How can a small helical protein grip a surface where greasy side chains lie right beside charges of both signs? It has to cover aromatic rings without stranding the acids and bases around them. That is the problem at this site on the target, a DNA-directed RNA polymerase from Thermoproteota, or possibly one domain of it. The structures and effects described here are computed predictions, and none has been verified by experiment.

Target sequence: MPNMKQYTERDYIDEKLLMAVDKAAEILAEHISEWSDTIDAYWLLRRHEDEVGIPVTYDIVEQAVEKVRKTLESTDHSVSQVKV

Starting binder: SIREEFKKKFKEFREFAKRNLERLKKAENSEEAEEIYQELIEAGRRVLMDIQYRLEDAEDEELKKIREELVEELYKIWRKEKPEYKKEIAKLNQ

Predicted structure:
């Protein structure tokens, strides 16, 4: 059998990225009144980097912001100030 | 140096933000004002992306410290400029 630990580490890294975006979105939602654009969101998430679990990049921030926006839209509540 | 490189970028961003604010003061409606505000956001995003690109693979603690300094400087500018934009947008909504 090939070394399955190598494939597991790559899968683990991919899962950490997905978990980081989910956690970042949770943090942004919990602090919804503290940010209104991606620059604010980036700054906020940098202060919570230990909770995010990996270094906060702008790509993580954009994905987290979009996730929050989609969640708010799915509740039939328009929150137009939460935009990229 | 990296710090001097970004000192120039921050100066350019501050100068852009001020010119762009003057455009905002002349906006005729909320739609135009929002577009002008989005230009500020895009300009800030580009500087932030430049910081990330320049220091993306920083493993050295000094380089990590420089990255934090640059992000903090960008946010200092952001905190100063954003409220001025919001004030002008609020005038249009009266």
């Amino acid at each position: 059998m090939p070394n399955m630990k190598q494939y597991t580490e790559r899968d683990y890294i991919d899962e950490k990225l997905l978990m980081a975006v989910d956690k970042a979105a949770e943090i942004l939602a919990e602090h919804i009144s503290e940010w209104s654009d991606t620059i604010d969101a980036y700054w906020l998430l940098r202060r919570h980097e230990d909770e995010v679990g990996i270094p906060v990049t702008y790509d993580i921030v954009e994905q987290a912001v979009e996730k929050v926006r989609k969640t708010l839209e799915s509740t039939d509540h328009s929150v137009s100030q939460v935009k990229v | 140096s990296i710090r001097e490189e970004f000192k120039k970028k921050f100066k350019e961003f501050r100068e852009f933000a001020k010119r762009n604010l003057e455009r905002l003061k002349k906006a005729e409606n909320s739609e135009e004002a929002e577009e002008i505000y989005q230009e500020l956001i895009e300009a800030g995003r580009r500087v932030l992306m430049d910081i990330q690109y320049r220091l993306e693979d920083a493993e050295d603690e000094e380089l990590k410290k420089i990255r934090e300094e640059l992000v903090e400087e960008l946010y200092k500018i952001w905190r100063k400029e954003k409220p001025e934009y919001k004030k002008e947008i609020a005038k249009l909504n009266q």

The target presents I39, Y42, W43 and Y58 among acidic D37, D40 and E62 and basic R46 and R47. The binder meets them with its second and third helices. Each candidate carries one or two swaps in the binder and is compared with the parent sequence, the best design up to that point.

Does swapping M to F at position 49 and E to D at position 72 damage binding to the target?

Result: It does; predicted binding suffers. In the parent sequence, binder M49 rests against target Y58, and binder E72 against target W43. The candidate cannot be placed reliably on the target, so its contacts are unknown. A rigid ring may fit less well than flexible methionine, or aspartate may be too short, but the two effects cannot be separated.

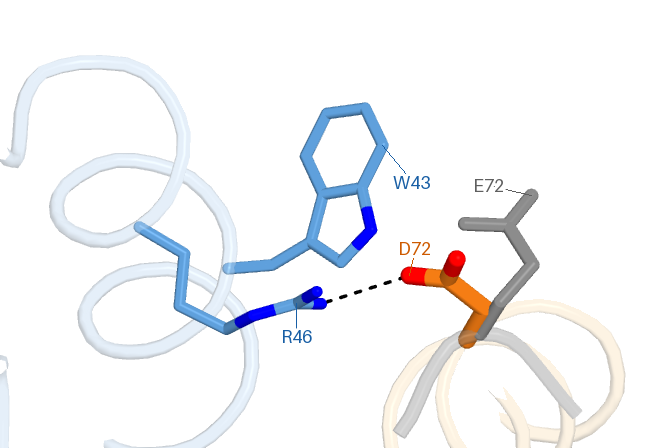
E to D at position 72 near target W43 and R46, with the old side chain in gray, the new one in orange and target residues in blue. The close-ups each come from a single predicted structure, whose polar contacts are dashed; only those that persist from model to model count as bonds in the text.

Could K to E at position 82 strengthen the binder's hold?

Result: No, it likely weakens binding greatly. Binder K82, on the third helix, forms salt bridges with target D37 and D40 and a hydrogen bond with target S36. With glutamate there, no dependable binding arrangement emerges. The likely cause is charge reversal, which sets an acid against two other acids.

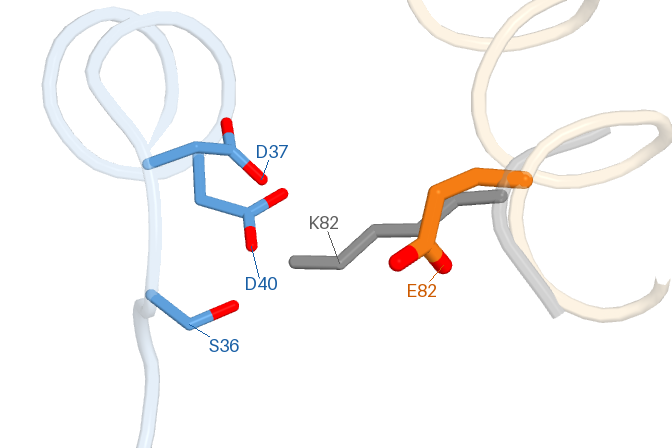
K to E at position 82, overlaid on the parent's pose, with target S36, D37 and D40.

With Y to N at position 75 and K to L at position 86, does the binder still hold on as well as before?

Result: No, it is predicted to hold on less well. Binder Y75 lies against target W43 and D40 and hydrogen-bonds to the latter, while binder K86 only grazes target S36. The candidate's placement is uncertain. Losing the large ring seems the likelier problem, though neither swap is tested alone.

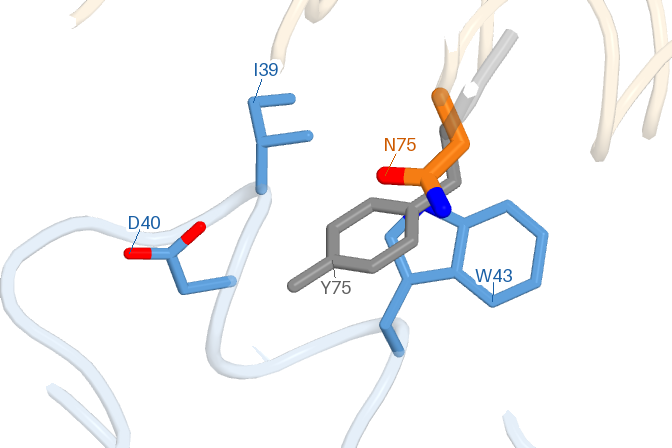
Y to N at position 75, with target I39, D40 and W43.

Does L to I at position 48 give better affinity than the parent sequence has?

Result: Yes, much better predicted affinity. Both side chains sit on the second helix against target Y42 and Y58, and the only new contact is between binder V71 and target R46. That hardly explains so large a gain. Isoleucine branches closer to the backbone, which may seat the helix more snugly against the rings. This candidate becomes the parent sequence.

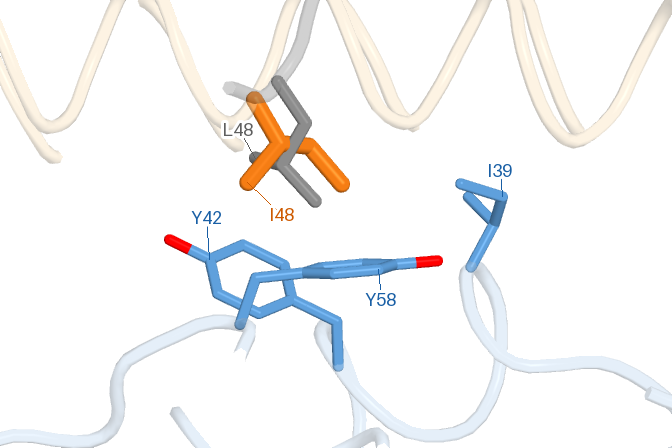
L to I at position 48, with target I39, Y42 and Y58.

How would you characterise the effect of I to N at position 48 together with E to T at position 72?

Result: Strongly unfavourable; predicted binding falls sharply. Binder I48 covers target Y42 and Y58, and binder E72 touches target W43, but the candidate finds no convincing position on the target. A polar amide is probably a poor partner for this aromatic patch, although the shorter side chain at 72 may share the blame.

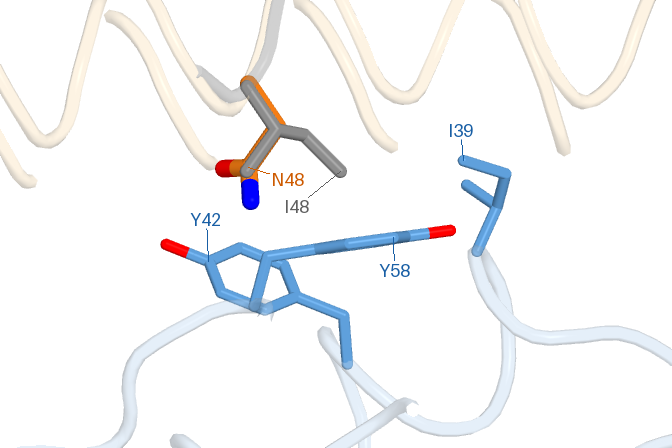
I to N at position 48, overlaid on the parent's pose, with target I39, Y42 and Y58.

Does swapping E to D at position 68 and Y to R at position 75 harm binding?

Result: It does; modelled binding suffers. Binder D68 keeps the salt bridge that glutamate makes with target R46. Binder R75 still touches target W43, but it gives up tyrosine's hydrogen bond to target D40 and brings a positive charge near target R47. That repulsion is a plausible cause, though the swaps are not separated.

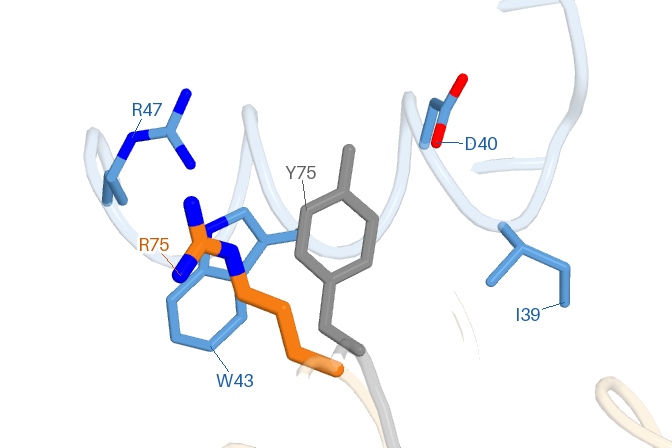
Y to R at position 75, with target I39, D40, W43 and R47.

Could Q to E at position 52 and K to R at position 86 boost binding?

Result: Yes, they likely do. Like glutamine, binder E52 touches target T57 and hydrogen-bonds to the backbone of target Y58, and it adds a hydrogen bond to target Y42. A carboxylate is a good acceptor for a tyrosine hydroxyl. Binder R86 lies against target V84 and hydrogen-bonds to its backbone, where lysine only brushed target S36. Binder I41 loses touch with target D37. Either swap could account for the gain, and both pass into the parent sequence.

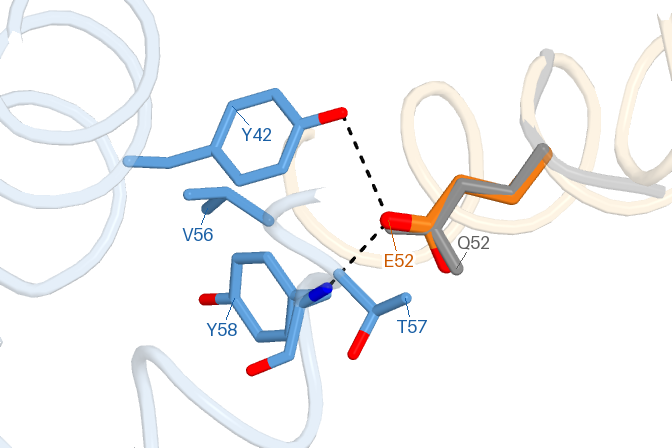
Q to E at position 52, with target Y42, V56, T57 and Y58.

With R to L at position 45 and I to L at position 48, is the target held as well as before?

Result: No, the predicted hold is far weaker. In the parent sequence, binder R45 lies along target Y58 and forms a salt bridge with target E62. Leucine loses both and meets target T38 and I39 instead. Binder L48 keeps target Y42 but loses Y58, and the whole binder shifts. Undoing the earlier gain at 48 probably adds to the loss of the charge pair.

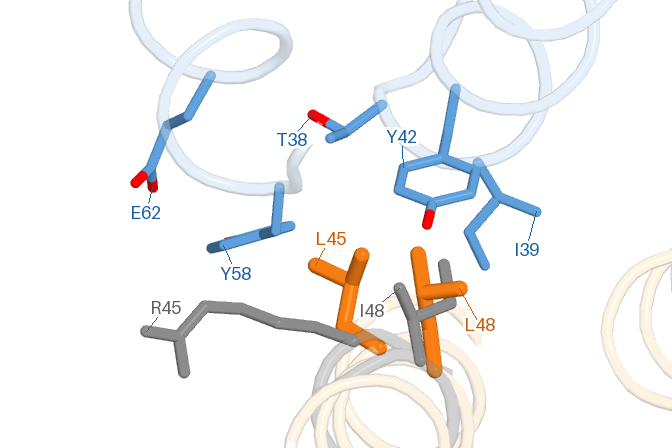
R to L at position 45 and I to L at position 48, with target T38, I39, Y42, Y58 and E62.

Does R to M at position 45, on its own, improve on the parent's affinity?

Result: No, predicted affinity is poorer. Methionine touches target T38, I39 and Y58 but cannot form a salt bridge with E62. Elsewhere, binder M49 gains target Y58 as binder I48 loses it, binder R67 replaces V71 against target R46, and binder E72 loses a hydrogen bond to target W43. Greasy contact at 45 apparently does not make up for the missing charge.

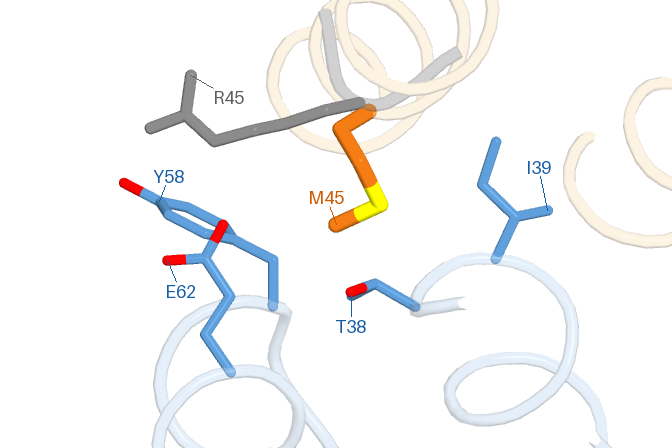
R to M at position 45, with target T38, I39, Y58 and E62.

What is the effect of V to L at position 71 together with Y to E at position 75?

Result: Favourable; predicted binding improves. The longer binder L71 keeps valine's contacts with target Y42 and R46 and also reaches W43. Binder E75 gives up tyrosine's contacts with target I39 and D40, stays against W43 and forms a salt bridge with R47. Binder I48 and L74 also meet target W43, and binder I41 regains target D37. In exchange, binder E72 and R86 lose their hydrogen bonds to the target, and binder W78 leaves target D37. Fuller cover of the target's tryptophan and the new charge pair may both help, and the two swaps are carried forward together.

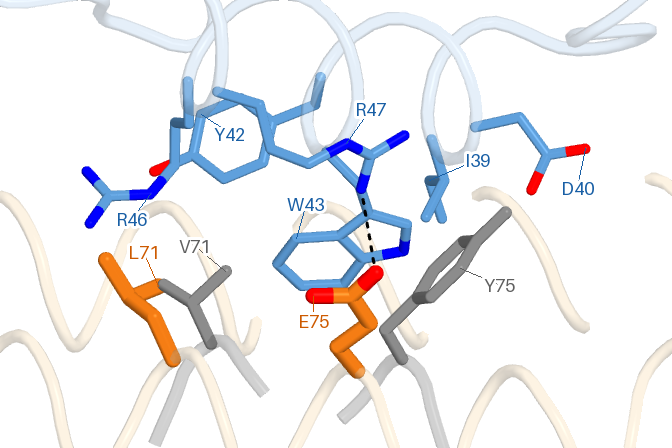
V to L at position 71 and Y to E at position 75, with target I39, D40, Y42, W43, R46 and R47.

Does R to A at position 54 damage binding?

Result: It doesn't; predicted binding is about the same. Neither side chain at this second-helix position makes lasting contact with the target, so there is probably little to lose. The parent sequence stays as it is.

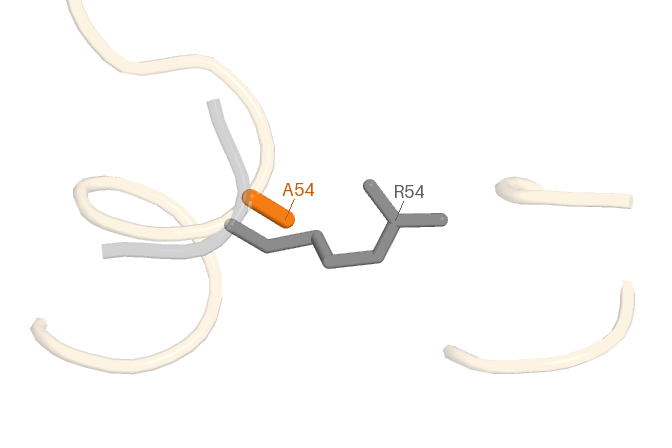
R to A at position 54, with no target residue near enough to be drawn.

Could I to A at position 41 and R to K at position 45 tighten binding?

Result: No, they likely reduce it. Binder K45 preserves both the contact with target Y58 and the salt bridge to E62. Binder I41 rests on target D37 and I39, whereas alanine scarcely reaches I39, and binder W78 comes away from target W43. The contacts point to position 41, but this pair alone cannot settle the matter.

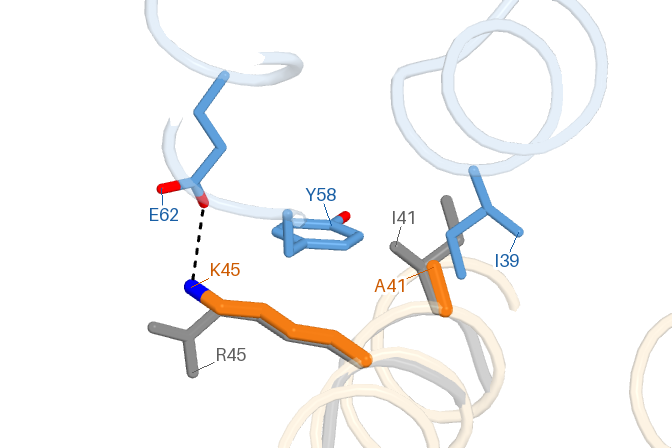
R to K at position 45 and I to A at position 41, with the parent overlaid on the new pose beside target I39, Y58 and E62.

With E to I at position 52 and E to H at position 75, does the binder keep its grip?

Result: No, it is expected to hold on far less well. Binder I52 touches target Y42 but loses T57 and both of glutamate's hydrogen bonds. Binder H75 stays against target W43 without the salt bridge to R47, and binder W78 loses target W43. Mere contact seems a poor substitute for these polar links, though each swap's share is unknown.

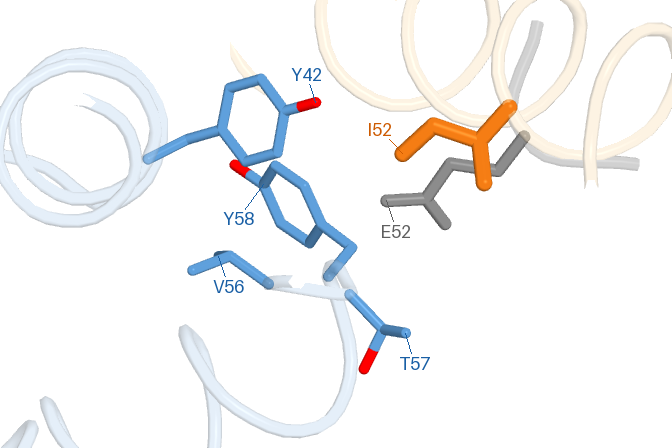
E to I at position 52, with target Y42, V56, T57 and Y58.

Does E to V at position 34, with R to K at position 45, give better affinity than the parent sequence has?

Result: No, predicted affinity is about equal. Binder E34 has no lasting target contact, and valine only skims target V84, which binder I41 now also touches. Binder K45 lies against target Y58 and E62 and keeps the salt bridge, suggesting that lysine can stand in for arginine. Neither swap is kept.

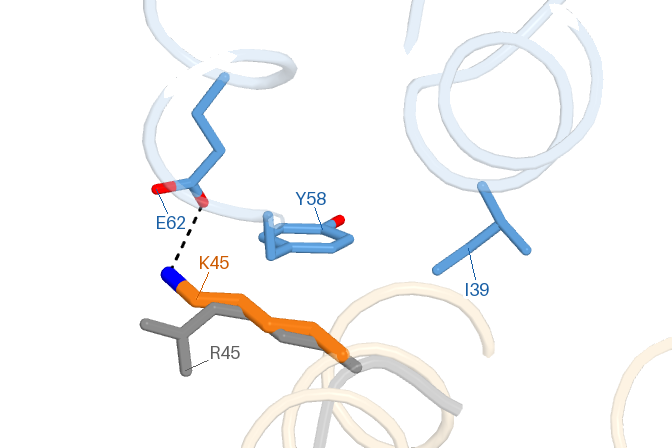
R to K at position 45, with target I39, Y58 and E62.

How would you characterise the effect of A to G at position 43 with R to K at position 45?

Result: Neutral; predicted binding is essentially unaltered. Binder position 43 makes no steady contact with the target as either residue, and any loosening of the helix by glycine does not show in the outcome. Binder K45 again keeps target Y58 and the E62 salt bridge. The parent sequence is retained.

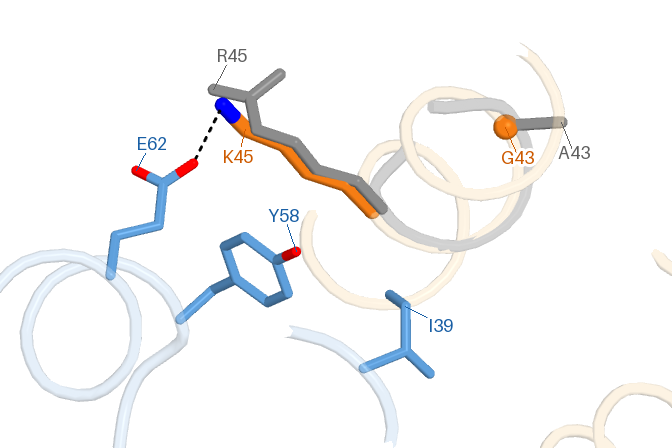
R to K at position 45 and A to G at position 43, with target I39, Y58 and E62.

Does I to A at position 41, on its own, harm binding?

Result: It does; predicted binding suffers. Alanine again loses target D37 and hardly meets I39, and binder W78 again parts from target W43. This swap is enough to cause a loss without lysine at 45. Isoleucine's bulk probably fills this edge of the interface and helps keep the binder's tryptophan in place.

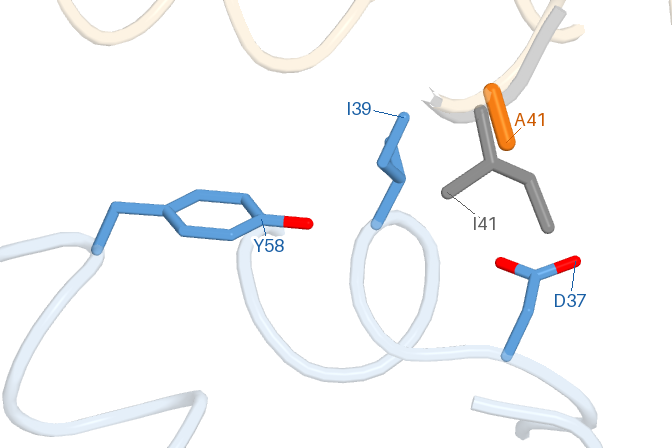
I to A at position 41, with target D37, I39 and Y58.

The best design overall carries five swaps: L to I at position 48, Q to E at position 52, V to L at position 71, Y to E at position 75 and K to R at position 86. It is predicted to bind far better than the starting binder, and its interface is modelled with confidence.

Final binder: SIREEFKKKFKEFREFAKRNLERLKKAENSEEAEEIYQELIEAGRRVIMDIEYRLEDAEDEELKKIREELLEELEKIWRKEKPEYRKEIAKLNQ

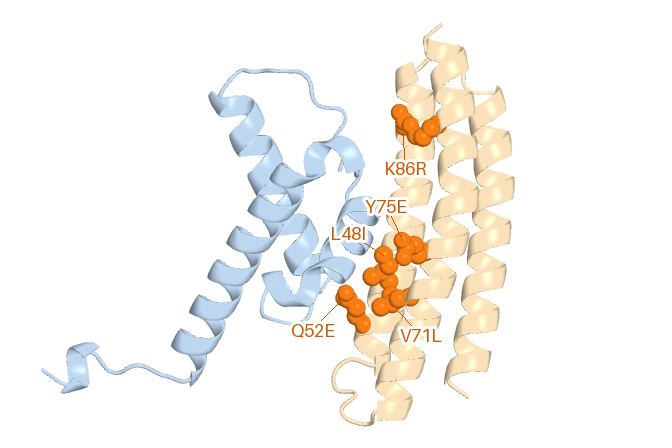
The final complex, with the target in pale blue, the binder in pale orange and side chains that differ from the start as orange spheres.

For this target, the predictions favor a hydrophobic centre that fits closely over I39, Y42, W43 and Y58. On the binder, isoleucine does much better than leucine at 48 and better than alanine at 41. Binder L71, L74 and W78 complete the cover of target W43, with W78 also hydrogen-bonding to target D40.

Around that centre, they favor matched polar partners: lysine at binder 82 for target D37 and D40, arginine or lysine at 45 for target E62, and glutamate at 68 for target R46. Glutamate also appears to suit binder 75, facing target R47, and binder 52, facing target Y42 and the Y58 backbone. The support for E52, L71, E75 and R86 comes only from paired swaps. Binder positions 34, 43 and 54 tolerate the changes tried.

The predictions argue against an acid at binder 82, an uncharged side chain at 45 and a small one at 41. Less certainly, they discourage a polar residue at 48, a greasy one at 52 and a positive charge at 75.